# Designing a minibinder for ribosomal RNA large subunit methyltransferase H

The target is ribosomal RNA large subunit methyltransferase H from Nitrospirota.

Target sequence: MAYKKKIRILWVGKTREGYLQAGIDRYTGLLKHHADLQIKTIREERGCKDRNLAIKKEGERILRAVDGDFILLSERGILLDSLKFAELLDRRERLTFVLGGPFGVDRPVYEGAEMVLSLSPLTFTHEMSRLILLEQLYRAFTIIKGKGYHY

Starting binder: SEEEQFEEMFDVLARVESMSEEELERILEDMGRRFEGASERVRELFREFARMIEEYLEERRRRRRQ

Every structure and every effect on binding described here comes from computation, not experiment.

## E44Q

The starting binder is our reference until a mutant improves on it. Its E44, in helix 3, rests against target Y19. Is E44Q predicted to strengthen or weaken binding?

Prediction: Strengthen it, so E44Q joins the reference. Glutamine still touches Y19, while elsewhere binder E7 gains a salt bridge to target R26 and several packing contacts rearrange. A neutral side chain may sit more comfortably against the aromatic ring.

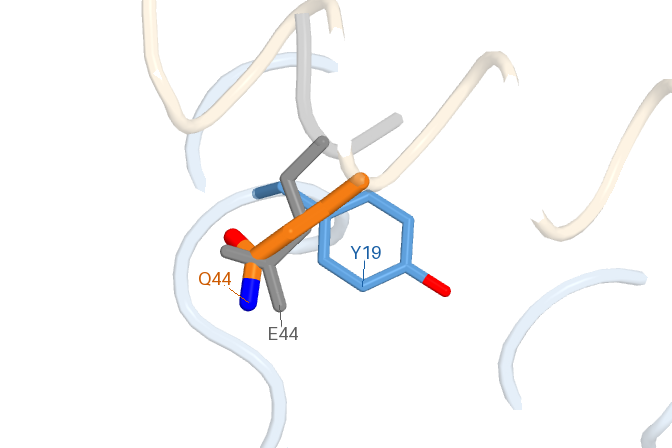
E44Q beside target Y19, with the old side chain gray, the new one orange and target residues blue. Only one of the repeated predictions is pictured each time, with dashes for its possible hydrogen bonds; the text follows the consensus of the predictions, so the two can differ.

## E48H

Binder E48, a turn along helix 3, touches target M128. In what direction, if any, would E48H move binding?

Prediction: It stays about where it is, and we keep E48. Histidine retains M128, reaches target T125 and hydrogen-bonds to target Y19. These gains may merely offset the cost of shedding water.

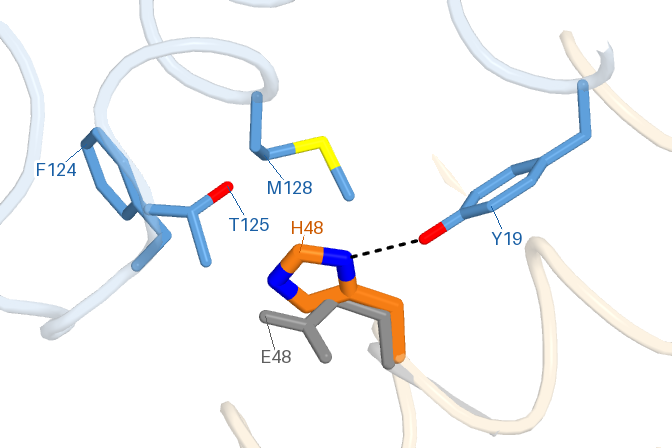
E48H with target Y19, F124, T125 and M128.

## R51W

R51, in binder helix 3, only grazes target T123 and F124. What would R51W do to complex formation?

Prediction: Complex formation is disfavoured, so R51 stays. Tryptophan settles against T123, but binder E48 loses target M128. A bulky ring at this edge may disturb more than it adds.

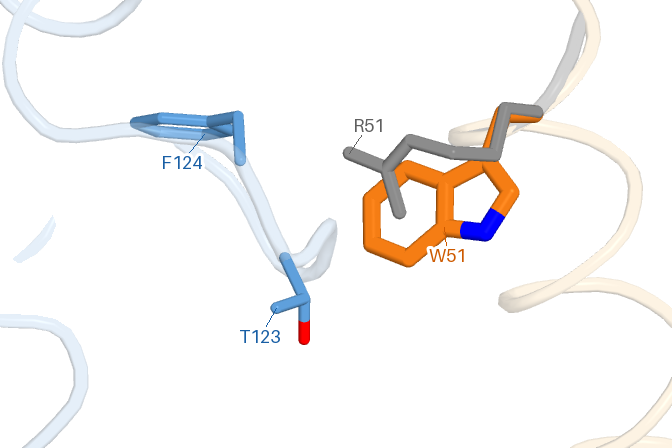
R51W near target T123 and F124.

## F10Y

In helix 1, binder F10 lies against target L131, I132 and E135, with a backbone hydrogen bond to target R139. Does F10Y make the binder less effective?

Prediction: Yes, much less, and the swap is dropped. The binder shifts, with tyrosine touching target L119, I132 and Q136 and hydrogen-bonding to the L119 backbone. The added hydroxyl probably suits the original, largely nonpolar site poorly.

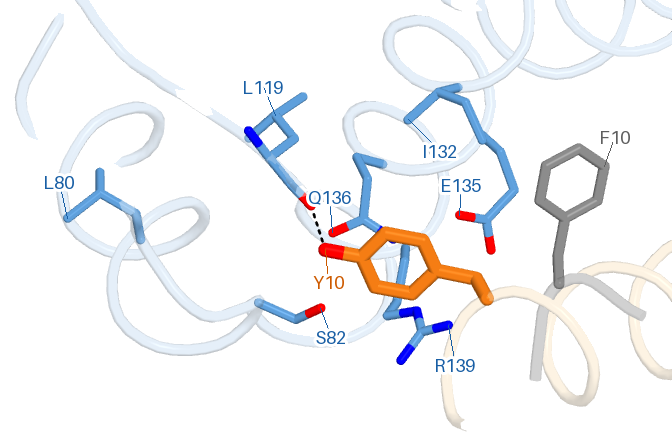
F10Y among target residues including L119, I132, E135, Q136 and R139.

## M52S

Binder M52, in helix 3, meets the target loop at L122 and F124. Should M52S strengthen or weaken binding?

Prediction: Neither, and M52 remains. Serine keeps both contacts and hydrogen-bonds to the backbone of target T123, perhaps compensating for the lost nonpolar bulk.

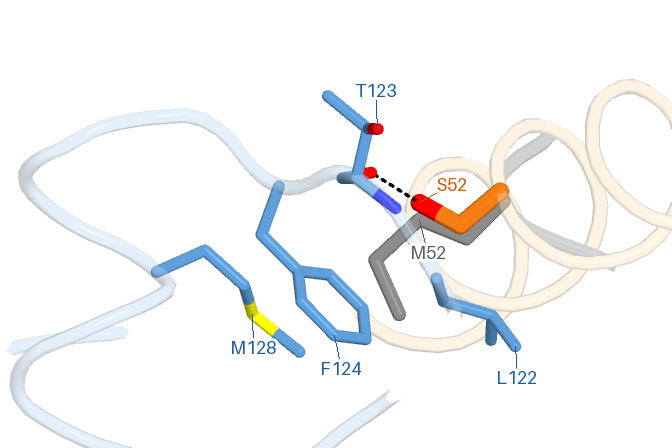
M52S with target L122, T123, F124 and M128.

## L45E

Binder L45, in helix 3, nestles against target Y19 and M128. Which way, if at all, would L45E move binding?

Prediction: Sharply downward, so leucine stays. The mutant has no reliable modelled position on the target. Burying a charge against these aromatic and nonpolar side chains is probably costly.

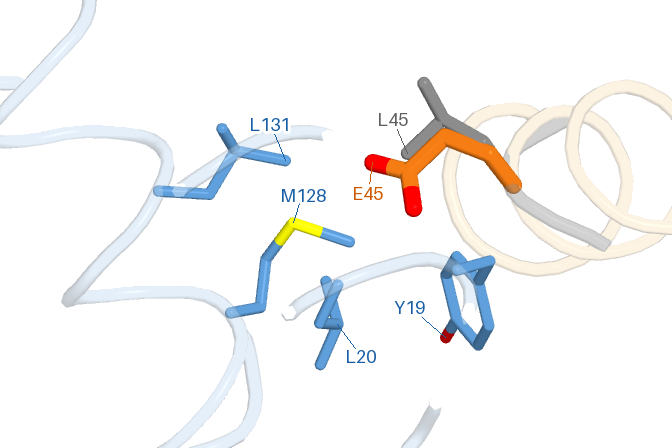
L45E laid onto the reference pose, with target Y19, L20, M128 and L131.

## E48T

Return to binder E48 and its contact with target M128. How would E48T affect complex formation?

Prediction: It is essentially unaffected, and the reference stands. Threonine trades M128 for a hydrogen bond to target Y19. With histidine also tolerated, this position seems flexible about which polar residue it carries.

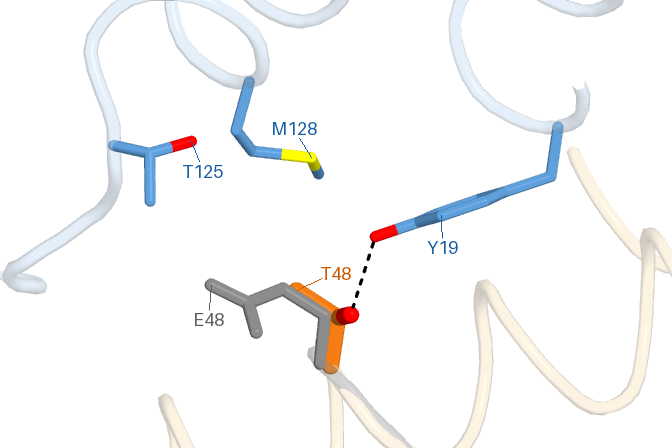
E48T with target Y19, T125 and M128.

## F6Y

Binder F6, in helix 1, lies over target G23. Does F6Y leave the binder less effective?

Prediction: No, more effective, and the reference becomes F6Y/E44Q. Tyrosine covers both G23 and target R26. Binder F10, L13 and L45 gain target Y27, I132 and L131, respectively, although the salt bridge from binder E7 disappears. Glycine leaves room for a ring, and the neighbouring arginine may make this a welcoming place for a hydroxyl.

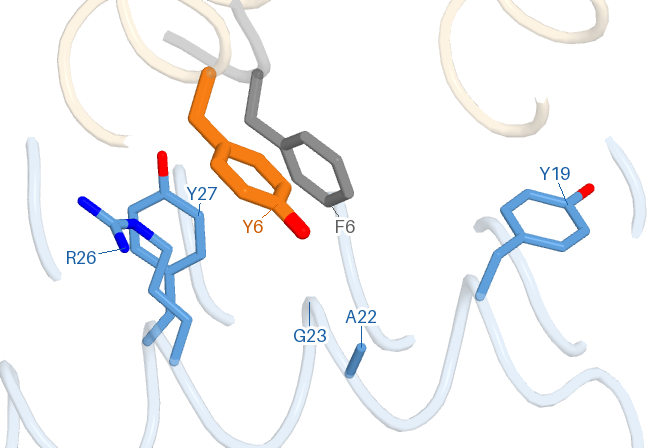
F6Y with target Y19, A22, G23, R26 and Y27.

## L45H

Binder L45 now touches target Y19, M128 and L131. Do we expect L45H to strengthen or weaken binding?

Prediction: Weaken it greatly, and we discard the swap. Histidine retains only Y19, the binder shifts, and its Y6 loses target G23 and R26. A polar ring apparently cannot replace leucine in this greasy patch.

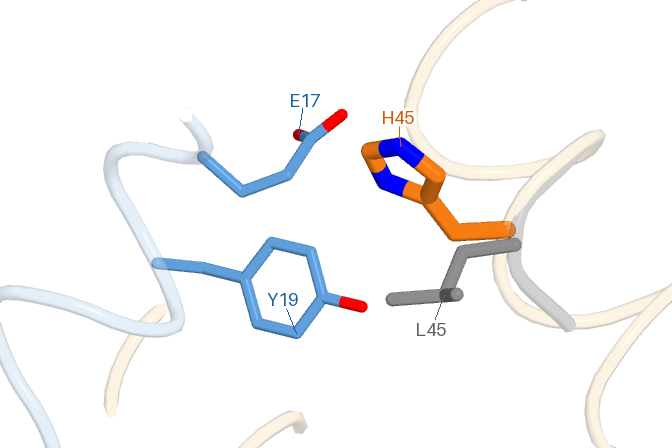
L45H near target E17 and Y19, with the old binder laid onto the new pose.

## E17Q

Binder E17, in helix 1, leans on target P121. In what direction would E17Q move binding, if any?

Prediction: No real movement, so E17 stays. Glutamine makes the same contact, suggesting that the charge matters little beside this proline.

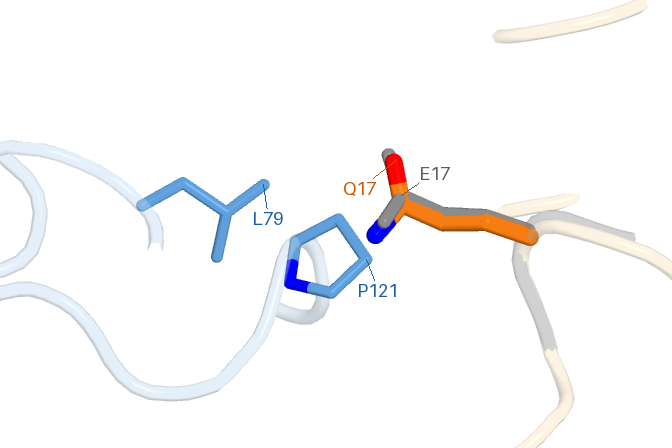
E17Q with target L79 and P121.

## E3Q

Near the start of helix 1, binder E3 touches target R26. What follows for complex formation from E3Q?

Prediction: Little changes, and the swap is not kept. Glutamine hydrogen-bonds to target R26 and Y27, while binder E2 forms a salt bridge with R26. That neighbour may make up for the missing charge.

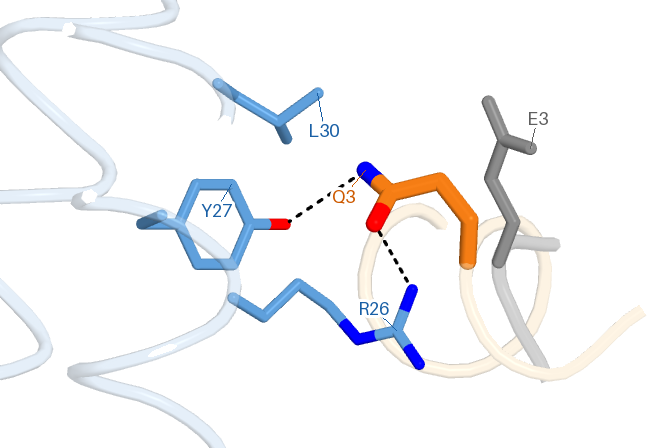
E3Q with target R26, Y27 and L30.

## D11H

Binder D11, in helix 1, forms a salt bridge with target R139. Does D11H render the binder less effective?

Prediction: No, about equally effective, and D11 is retained. Histidine gives up the bridge and touches target Y151, while binder E7 reaches target Y149. Either the bridge contributes little or the new packing compensates.

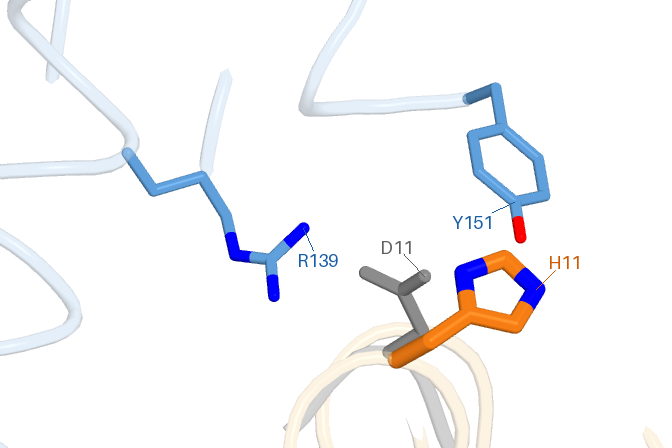
D11H with target R139 and Y151.

## Q44M

Binder Q44, in helix 3, rests on target Y19. Is Q44M expected to strengthen or weaken binding?

Prediction: Neither, so we keep glutamine. Methionine also lies against Y19. Two uncharged residues faring alike suggests that the earlier gain came from removing glutamate's charge.

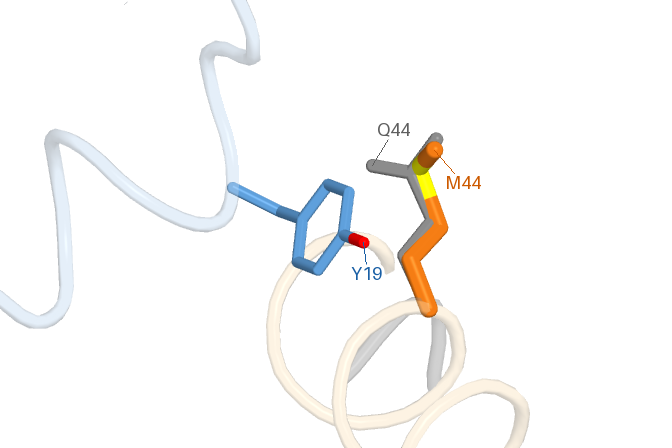
Q44M beside target Y19.

## F10Y on the F6Y/E44Q reference

Binder F10 now contacts target Y27, L131, I132 and E135, and keeps its backbone hydrogen bond to target R139. Where would F10Y move binding in this setting?

Prediction: Far downward, and F10 stays. Tyrosine preserves all these contacts, so they do not explain the loss. An awkwardly buried hydroxyl would fit both results at this position.

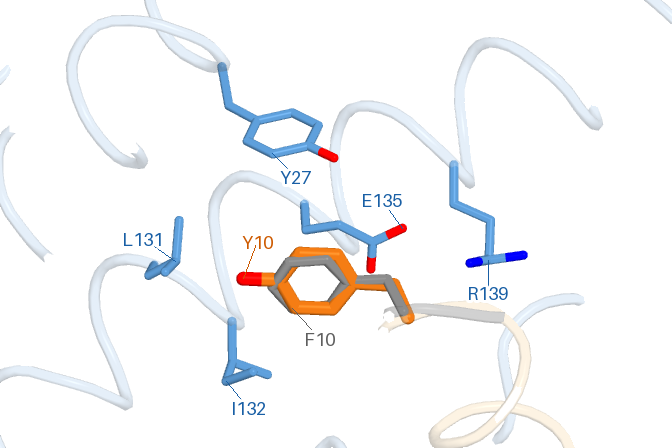
F10Y with target Y27, L131, I132, E135 and R139.

## L13G

Binder L13, in helix 1, spans target L122 and I132. What would L13G mean for complex formation?

Prediction: It is strongly disfavoured, so L13 remains. Glycine makes a backbone hydrogen bond to target S120 but loses both nonpolar contacts, and binder F10 loses target Y27 and R139. The swap probably leaves a cavity and may also loosen the helix.

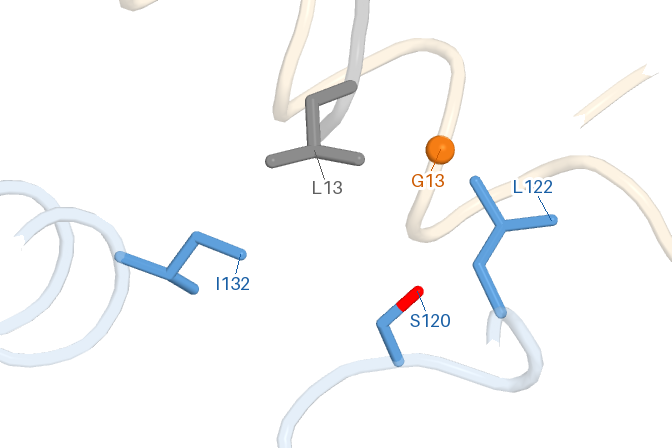
L13G with target S120, L122 and I132.

## E7K

Binder E7, in helix 1, just brushes target Y27. Does the charge reversal E7K make the binder less effective?

Prediction: No, it does about as well, and the reference is unchanged. Lysine touches target Y149 and hydrogen-bonds to its backbone, while binder E3 loses target R26 and binder F10 loses its bond to target R139. Gains and losses may cancel.

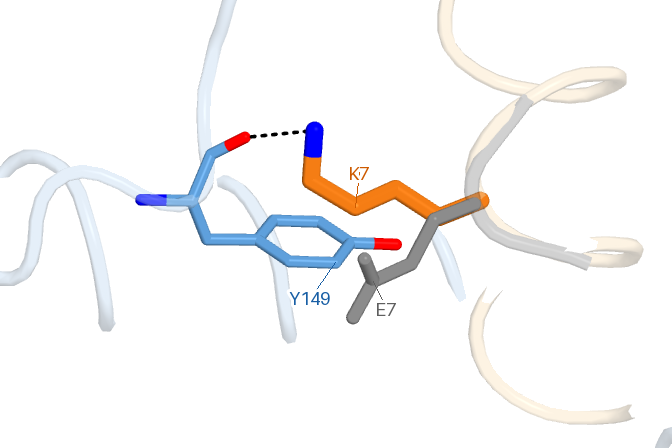
E7K beside target Y149.

## L45Q

Consider binder L45 again, set against target Y19, M128 and L131. Should the uncharged swap L45Q strengthen or weaken binding?

Prediction: Weaken it severely, so leucine is retained. No dependable bound arrangement emerges. With glutamate, histidine and glutamine all faring poorly, the likely problem is polarity, even without charge.

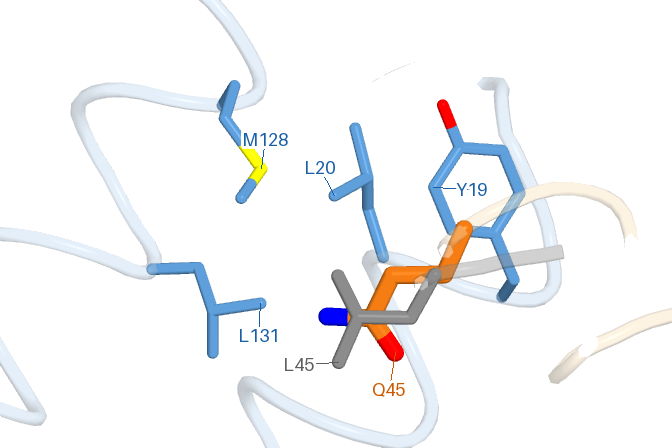
L45Q with target Y19, L20, M128 and L131.

## The resulting design

The best design is F6Y/E44Q. It is predicted to bind far better than the starting binder, and its interface is modelled with confidence.

Final sequence: SEEEQYEEMFDVLARVESMSEEELERILEDMGRRFEGASERVRQLFREFARMIEEYLEERRRRRRQ

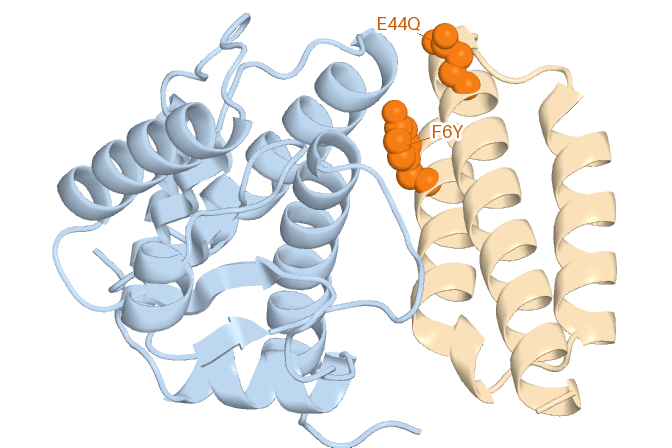
The whole final complex, with the target pale blue, the binder pale orange and the side chains that differ from the start as orange spheres.

## What does this target want from a binder?

The predictions favor a nonpolar core carried by three binder positions: phenylalanine at 10 against target Y27, L131, I132 and E135; leucine at 13 against target L122 and I132; and leucine at 45 against target Y19, M128 and L131.

Around that core, they favor tyrosine at binder position 6, over target G23 and R26, and an uncharged residue such as glutamine or methionine at 44, beside target Y19. Binder positions 3, 7, 11, 17, 48 and 52 tolerate the swaps tried, but their extra hydrogen bonds, where formed, bring no predicted gain. Binder A14, V16, R41 and Y56 also touch the target, though their preferences are untested.

The predictions argue most strongly against polar residues at binder position 45, a hydroxyl on the ring at 10 and loss of the side chain at 13, and less strongly against tryptophan at 51.